Our target is a DUF1801 domain-containing protein from Flavobacteriaceae, and our binder is a nanobody, numbered sequentially along its chain rather than by an antibody scheme.

Here is the target: MNKIKEVDEYIKKAPTQQSETLEKLRNLILETVPKSEELFKWGQPVYATEKNYVYLKSTKNHVNLGFFNFDKITDTNNLLEGTGKSMRHIKISNIDNFDINTLKEMIKQSSKF

And here is the starting nanobody: QVQLVESGGGLVQAGGSLRLSCTASGRTDSIEGMAWFRQAPGKERDRVSAINLDRGYTWYHDSVKGRFTISRDNAKNTVYLQMNSLKPEDTAVYYCAAWGDFFPERIEDYDYWGQGTQVTVSS

Structure prediction before any mutation:
């Protein structure tokens, strides 16, 4: 598990609630997929195995947990949003409102592509 | 649900300058970034420049670095492409495009497109 300084600074600069959400999601991603490489691309945290599989984005009011390819992700709770051909995201204002096991499963599914 | 309208194209002599504008309307809160593409006759449509609207990160194709500058005015939902030191090979239809998630590597991952504006650079 290799946490990088650029992501530390990204999280530190976020508003307090988004910063807490970012840190929780960061830890969830790395715990769910321990072989992940943590990267900083286009100003955002990115996580990769053989390919980029998730990213994090802090906005003014929420954090996006982004998925580079939603094709094989099971989304029974209709959490995914977005209009692209392959990318989707989950808007997270308060991570405590989400079933952590659902998020872990979606992260795991994304990492296998 | 997002419309992109380009303006600023035209005819200019080599060495001259033009400024393109692209204004987004509709559900603009769904846009993370905007880009300029160009397509010369008989060529594929290629990305020229891109900008992230939130953080202001920019990208430039090597053929335009130092000559073109992309910028944004978020209050007007507008991005600009300042094109200086224009060359005949810059002649193309220029298209505005937008994306809603992560900066796309593939042209098919851009969610919205304008209709294009012609730029013609004469020698």
């Amino acid at each position: 598990m290799n946490k990088i300084k650029e992501v530390d600074e990204y999280i530190k600069k976020a508003p307090t609630q988004q910063s807490e959400t970012l840190e929780k999601l960061r830890n969830l991603i790395l715990e769910t997929v321990p072989k992940s490489e943590e990267l900083f691309k286009w100003g955002q945290p990115v996580y990769a195995t053989e390919k980029n599989y998730v990213y994090l984005k802090s906005t003014k009011n929420h954090v996006n947990l982004g998925f580079f390819n939603f094709d094989k992700i099971t989304d029974t709770n209709n959490l995914l949003e977005g209009t692209g051909k392959s990318m989707r995201h989950i808007k997270i204002s308060n991570i405590d409102n989400f079933d952590i096991n659902t998020l872990k499963e979606m992260i795991k599914q994304s990492s296998k592509f | 649900q997002v419309q992109l309208v380009e303006s600023g194209g035209g005819l200019v002599q080599a060495g001259g300058s033009l400024r393109l504008s692209c204004t987004a309307s509709g559900r603009t809160d769904s846009i993370e970034g905007m880009a300029w593409f160009r397509q010369a006759p008989g060529k594929e449509r290629d990305r020229v420049s891109a900008i992230n609207l939130d953080r202001g990160y920019t990208w430039y194709h090597d053929s335009v670095k130092g000559r073109f500058t992309i910028s944004r005015d978020n209050a007007k939902n507008t991005v600009y492409l300042q094109m200086n030191s224009l060359k005949p090979e810059d002649t193309a239809v220029y298209y505005c495009a937008a994306w809603g998630d992560f900066f796309p590597e593939r042209i098919e991952d851009y969610d919205y497109w304008g209709q294009g504006t012609q730029v013609t650079v004469s020698s």

The site on the target combines strand residues, including K41, Q44, V46, Y55, K57 and H89, with loop residues such as W42, N52, F68 and the stretch from T83 to M87. The nanobody's CDR2 and CDR3 gather around the target's W42, and CDR3 also reaches across to the T83 loop.

All structures here are computed, and so is every verdict on whether binding rises, falls or holds. Each variant is built on the running best and replaces it only by improving on it.

## Variant 1: position 50

We begin with A to V at position 50, in CDR2, where the alanine just grazes the target's W42. The variant is a much poorer predicted binder, and it has no reliable placement on the target. Perhaps there is too little room beneath the tryptophan for a branched side chain.

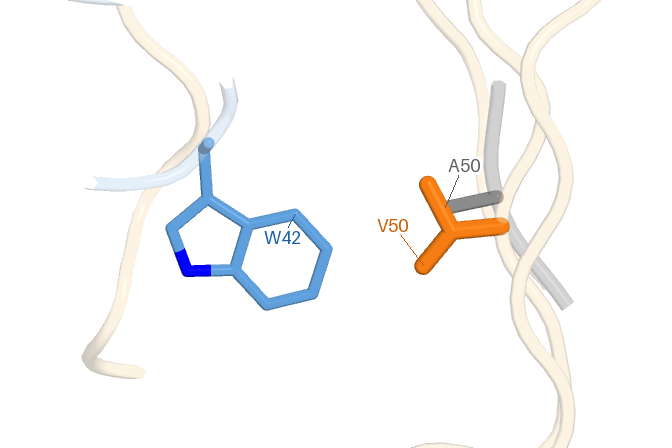
A to V at position 50 beside the target's W42, with the old side chain in gray, the new one in orange and the target in blue. Dashes in these pictures mark polar contacts in a single prediction; the description keeps to bonds found in a majority of the models.

## Variant 2: position 106

Next comes R to E at position 106, in CDR3, reversing the charge of a residue that brushes the target's S86. We get a far poorer predicted binder with no dependable pose. So faint a contact does not explain the loss, though another acid may unsettle an already acidic loop.

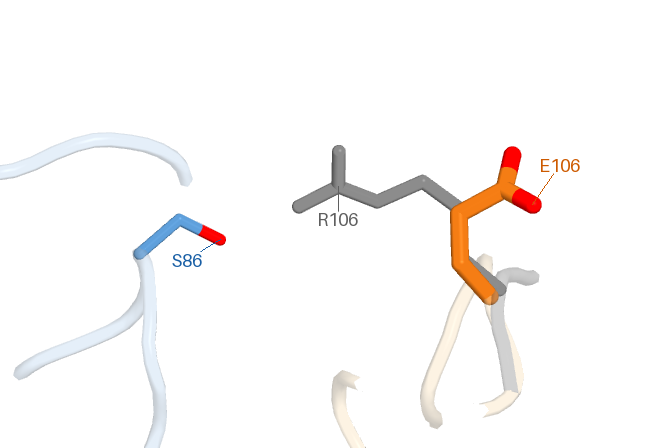
R to E at position 106, overlaid on the earlier design's pose, with the target's S86.

## Variant 3: position 101

Now take D to V at position 101. This CDR3 aspartate hydrogen-bonds to the target's Y55 and H89 and rests against its M87. With valine, the nanobody is a much poorer predicted binder, and its position becomes uncertain. Valine cannot replace those polar contacts, and its branching may also distort the loop.

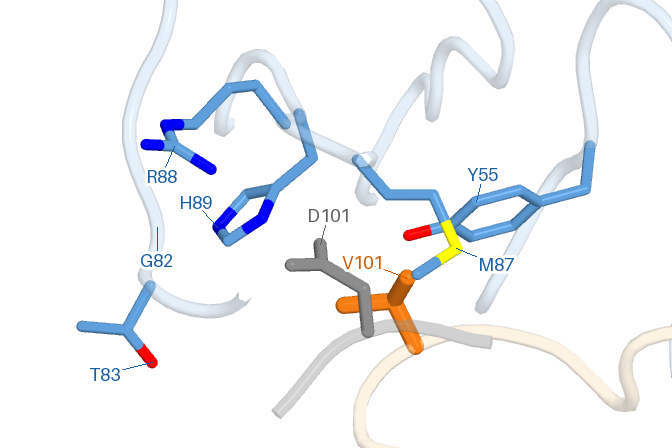
D to V at position 101, near the target's Y55, M87 and H89.

## Variant 4: position 57

Back in CDR2, we have Y to L at position 57, where the tyrosine lies against the target's W42 and G43. This variant is a better predicted binder and becomes the running best. Leucine keeps the contact with W42 and gives up G43, which suggests that a compact hydrophobic group fits beside the tryptophan more comfortably.

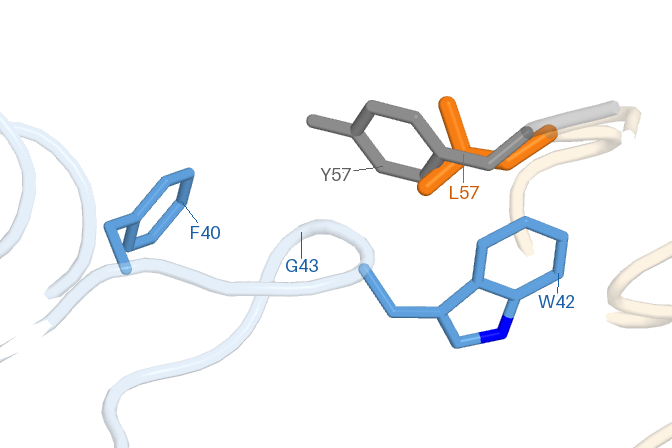
Y to L at position 57, with the target's F40, W42 and G43.

## Variant 5: position 103

The binder's F103, in CDR3, also leans on the target's W42, and the substitution is F to W at position 103. The result is a far poorer predicted binder, for which no convincing complex emerges. The larger ring system probably crowds the space around W42.

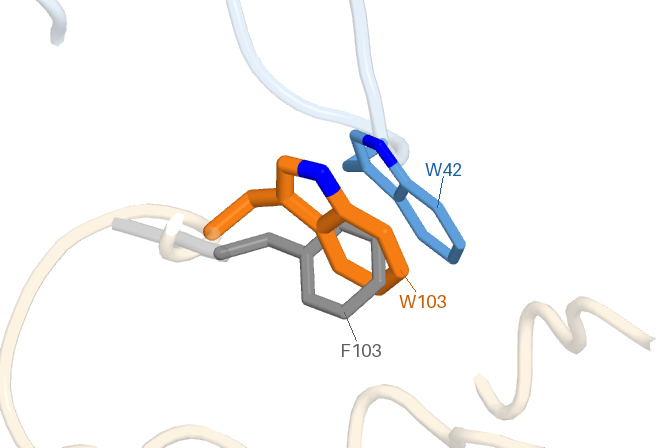
F to W at position 103, next to the target's W42.

## Variant 6: position 103

At that same contact with the target's W42, consider F to V at position 103. Valine gives a better predicted binder, so the running best now carries both L57 and V103.

The valine still touches W42. The binder's A50 now settles against that ring too, while its Y110 and D111 gain backbone-mediated hydrogen bonds with the target's K85. A smaller residue seems to let the surrounding interface close up.

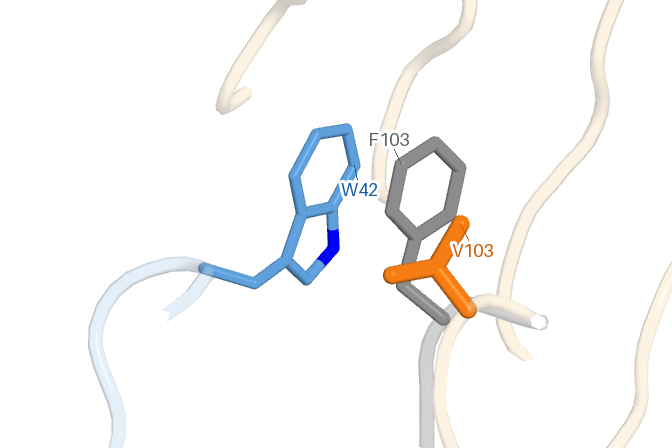
F to V at position 103, next to the target's W42.

## Variant 7: position 105

We turn to E to M at position 105. In the running best, this CDR3 glutamate forms a salt bridge with the target's K41 and a hydrogen bond with the target's N52. A much poorer predicted binder results, without a trustworthy pose. Methionine has similar reach but no charge, so the lost polar pairing is the likely cause.

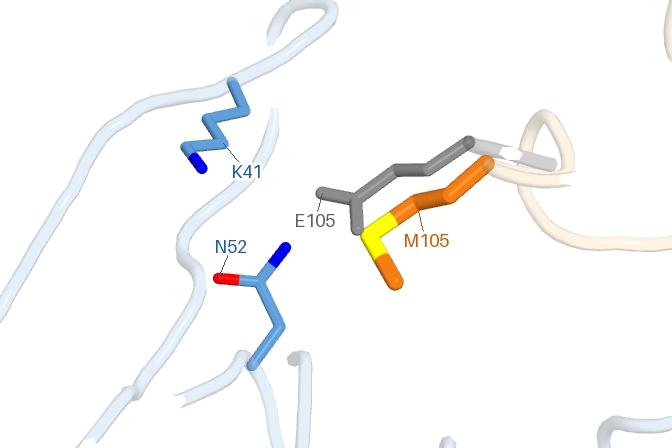
E to M at position 105, with the target's K41 and N52.

## Variant 8: positions 101 and 102

Here D to P at position 101 comes with F to W at position 102. The aspartate contacts the target's M87 and H89, while the phenylalanine sits in a pocket lined by the target's K41, W42, Q44, V46, Y55, F68 and M87.

Together they make a far poorer predicted binder that cannot be placed with confidence. Proline may constrain the backbone, or tryptophan may overfill the pocket; we cannot separate the two.

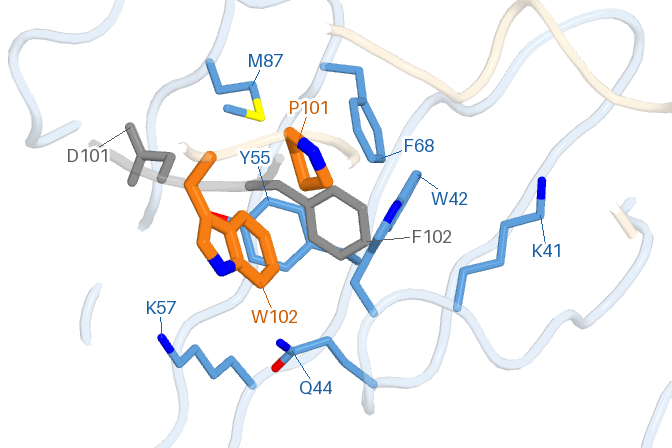
D to P at position 101 and F to W at position 102, among the target's K41, W42, Y55, F68 and M87.

## Variant 9: positions 52 and 102

This variant combines N to F at position 52, where the CDR2 asparagine touches the target's W42, with F to Y at position 102, in the pocket. It is a poorer predicted binder.

The new F52 still meets W42, and Y102 hydrogen-bonds to the backbone of the target's K41. The binder's D111 gains a bond to the target's G84 backbone, but its A50 and W99 leave W42, its E105 loses the salt bridge, and its R55 nears the like-charged K57 of the target. Either substitution could be displacing its neighbors.

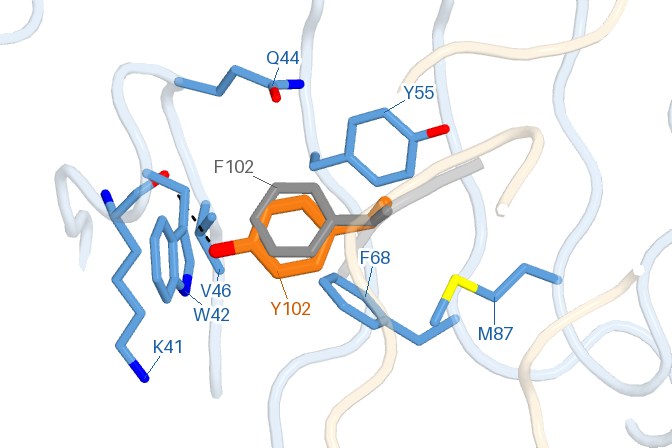
F to Y at position 102, with the target's K41, W42, Q44, V46, Y55, F68 and M87.

## Variant 10: position 55

What about R to N at position 55? This CDR2 arginine hydrogen-bonds to the target's Q44 and to the backbone of its G43. The variant is about as good a predicted binder as the running best, which keeps its arginine. Asparagine bonds to the backbone of the target's W42 instead, so one polar contact may simply stand in for another.

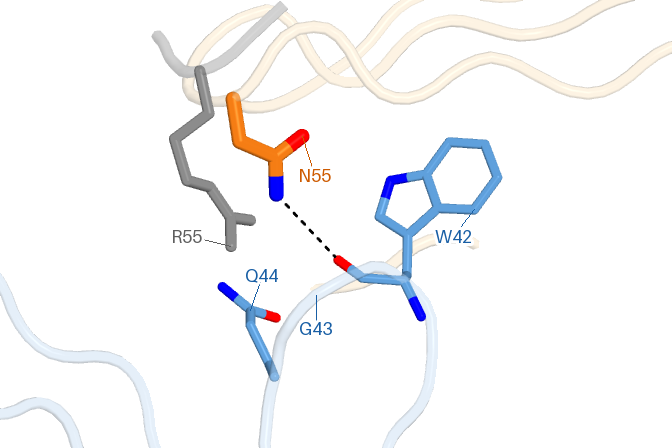
R to N at position 55, with the target's W42, G43 and Q44.

## Variant 11: positions 102 and 105

Now F to Y at position 102, in the pocket, joins E to P at position 105, which replaces the partner of the target's K41 and N52. The pair yields a much poorer predicted binder with no settled pose. Losing the glutamate's charge is a plausible cause, but proline's rigidity and the added hydroxyl could both contribute.

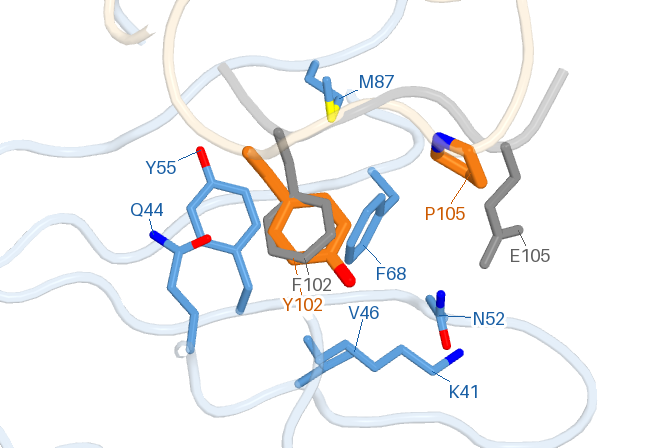
F to Y at position 102 and E to P at position 105, near the target's K41, N52, Y55 and F68.

## Variant 12: position 104

The substitution here is P to Y at position 104, a CDR3 proline in only glancing contact with the target's M87. Tyrosine leaves us with a far poorer predicted binder and no reliable complex. That slight contact tells us little; proline may be holding the loop in shape, or tyrosine may be too bulky.

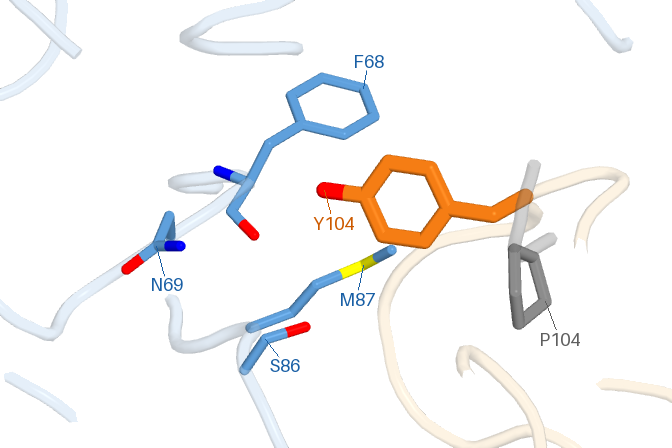
P to Y at position 104, overlaid on the earlier design's pose, with the target's F68, N69, S86 and M87.

## Variant 13: position 105

We revisit the glutamate that pairs with the target's K41 and N52, with E to L at position 105. This is a much poorer predicted binder.

Leucine lies against the target's F68 instead. The binder's D101 abandons the target's M87 and H89 for its K57 and N64, and the binder's D54 loses a salt bridge to that K57. Without the glutamate as an anchor, CDR3 appears to shift.

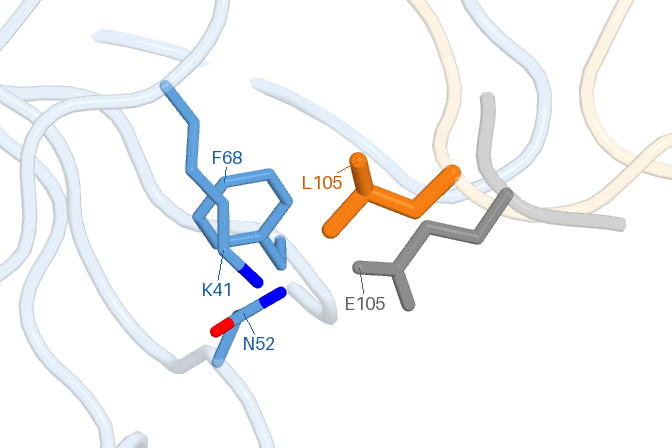
E to L at position 105, with the target's K41, N52 and F68.

## Variant 14: positions 52 and 102

Next, N to D at position 52, against the target's W42, accompanies F to V at position 102, in the pocket. Out comes a far poorer predicted binder whose placement is uncertain. Valine could leave the pocket underfilled, and aspartate could put an unwelcome charge beside the tryptophan, but neither is tested alone.

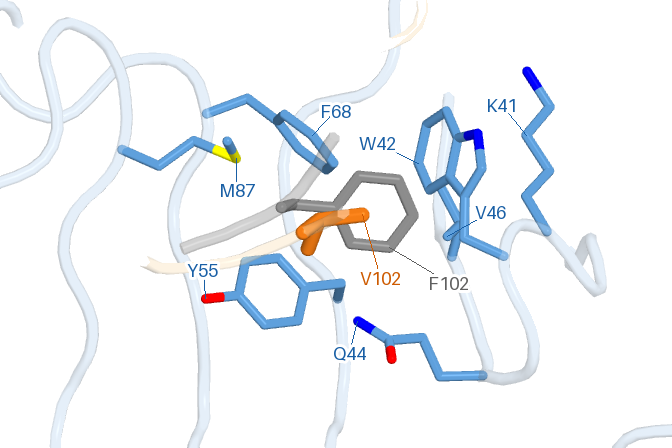
F to V at position 102, with the target's K41, W42, Q44, V46, Y55, F68 and M87.

## Variant 15: position 102

Now we see F to Y at position 102 by itself, adding just a hydroxyl to the ring in the pocket. The variant is a poorer predicted binder.

Tyrosine keeps the phenylalanine's contacts and adds a hydrogen bond to the backbone of the target's K41, while the binder's Y110 loses its backbone bond to the target's K85. The new bond apparently does not repay the cost of fitting a polar group into this largely hydrophobic space.

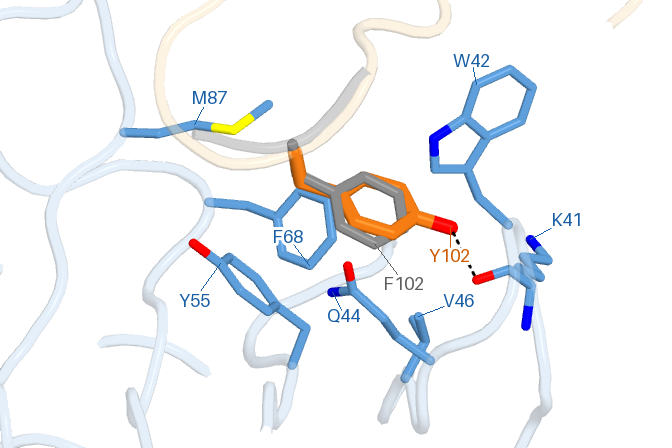
F to Y at position 102, surrounded by the target's K41, W42, Q44, V46, Y55, F68 and M87.

## Variant 16: positions 100 and 103

In CDR3, G to K at position 100 comes with V to S at position 103. The glycine has no consistent partner, and the valine touches the target's W42. The combination is a better predicted binder, and both substitutions enter the running best.

K100 hydrogen-bonds to the backbone and side chain of the target's T83, and S103 stays against W42. The binder's P104 and E105 gain packing with the target's M87 and N52, respectively. There are apparent costs: the binder's R106 approaches the target's like-charged K51, D54 loses its salt bridge, Y110 its backbone bond, and D101 its bond to the target's H89, which therefore seems dispensable. The new link to T83 may help, as may the smaller serine, but we cannot divide the credit.

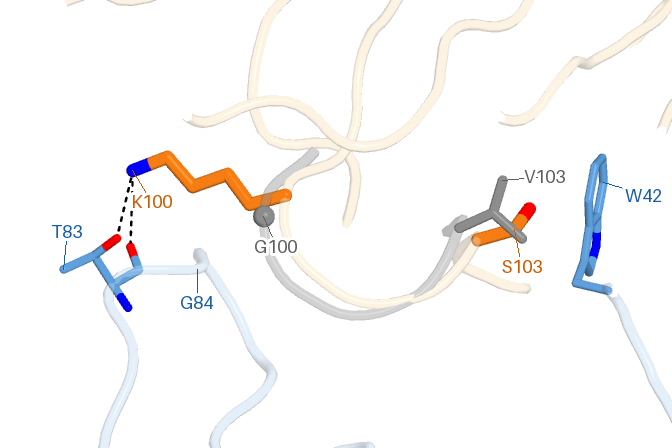
G to K at position 100 and V to S at position 103, with the target's W42, T83 and G84.

## Variant 17: position 57

With L to Y at position 57, the original tyrosine replaces the leucine resting on the target's W42. The nanobody becomes a much poorer predicted binder.

Tyrosine still touches W42, but the binder's N52 loses that contact. The binder's R55 trades its bond to the target's G43 for contact with the target's Y10, and the binder's P104 leaves the target's M87. As in variant 4, leucine seems the better fit, probably because the ring displaces its neighbors.

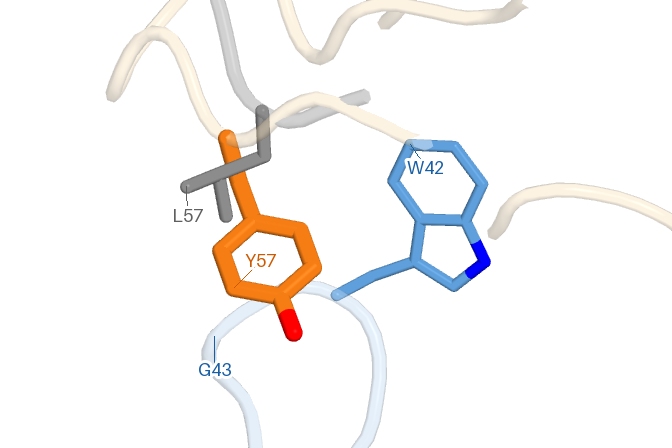
L to Y at position 57, with the target's W42 and G43.

## Variant 18: position 105

We try E to M at position 105 on the updated running best, where the glutamate still engages the target's K41 and N52. Once again we have a far poorer predicted binder with no dependable pose. The contacts gained elsewhere apparently cannot make up for this polar anchor.

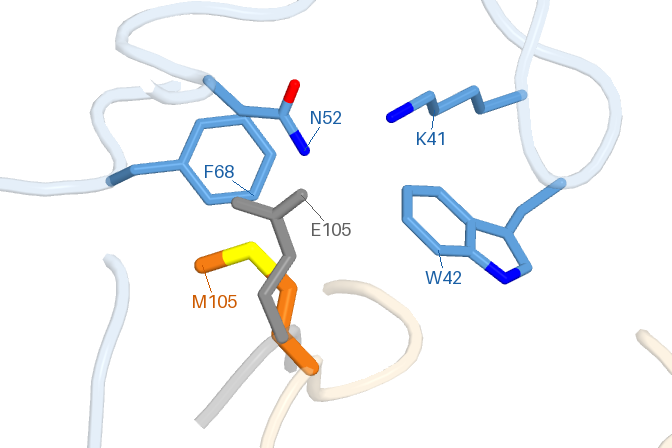
E to M at position 105, with the target's K41, W42, N52 and F68.

## What this target wants

The best design overall is variant 16, a much better predicted binder than the start, with a confidently modelled interface. It carries Y to L at position 57, G to K at position 100 and F to S at position 103.

Its sequence is: QVQLVESGGGLVQAGGSLRLSCTASGRTDSIEGMAWFRQAPGKERDRVSAINLDRGLTWYHDSVKGRFTISRDNAKNTVYLQMNSLKPEDTAVYYCAAWKDFSPERIEDYDYWGQGTQVTVSS

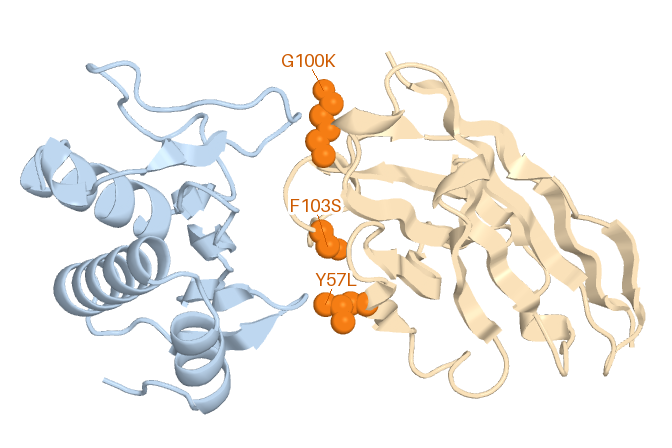
The whole final complex, with the target in pale blue, the binder in pale orange and the side chains that differ from the start as orange spheres.

The predictions favor a close, uncrowded fit around the target's W42, made by the binder's A50, N52, L57, W59, W99, F102 and S103. That means alanine rather than valine at 50, leucine rather than tyrosine at 57, and something small at 103. For the neighboring pocket they favor phenylalanine at 102, where even an added hydroxyl lowers predicted binding.

Around that core, they favor glutamate at binder position 105, facing the target's K41 and N52, and keeping the binder's D101, P104 and R106. Lysine at 100, reaching the target's T83, is supported only in combination with serine at 103, while position 55 accepts either arginine or asparagine. The changes to avoid, by these predictions, are added bulk around the target's W42, a hydrophobic replacement for the binder's E105, and altering a CDR3 residue on the assumption that a light contact makes it expendable.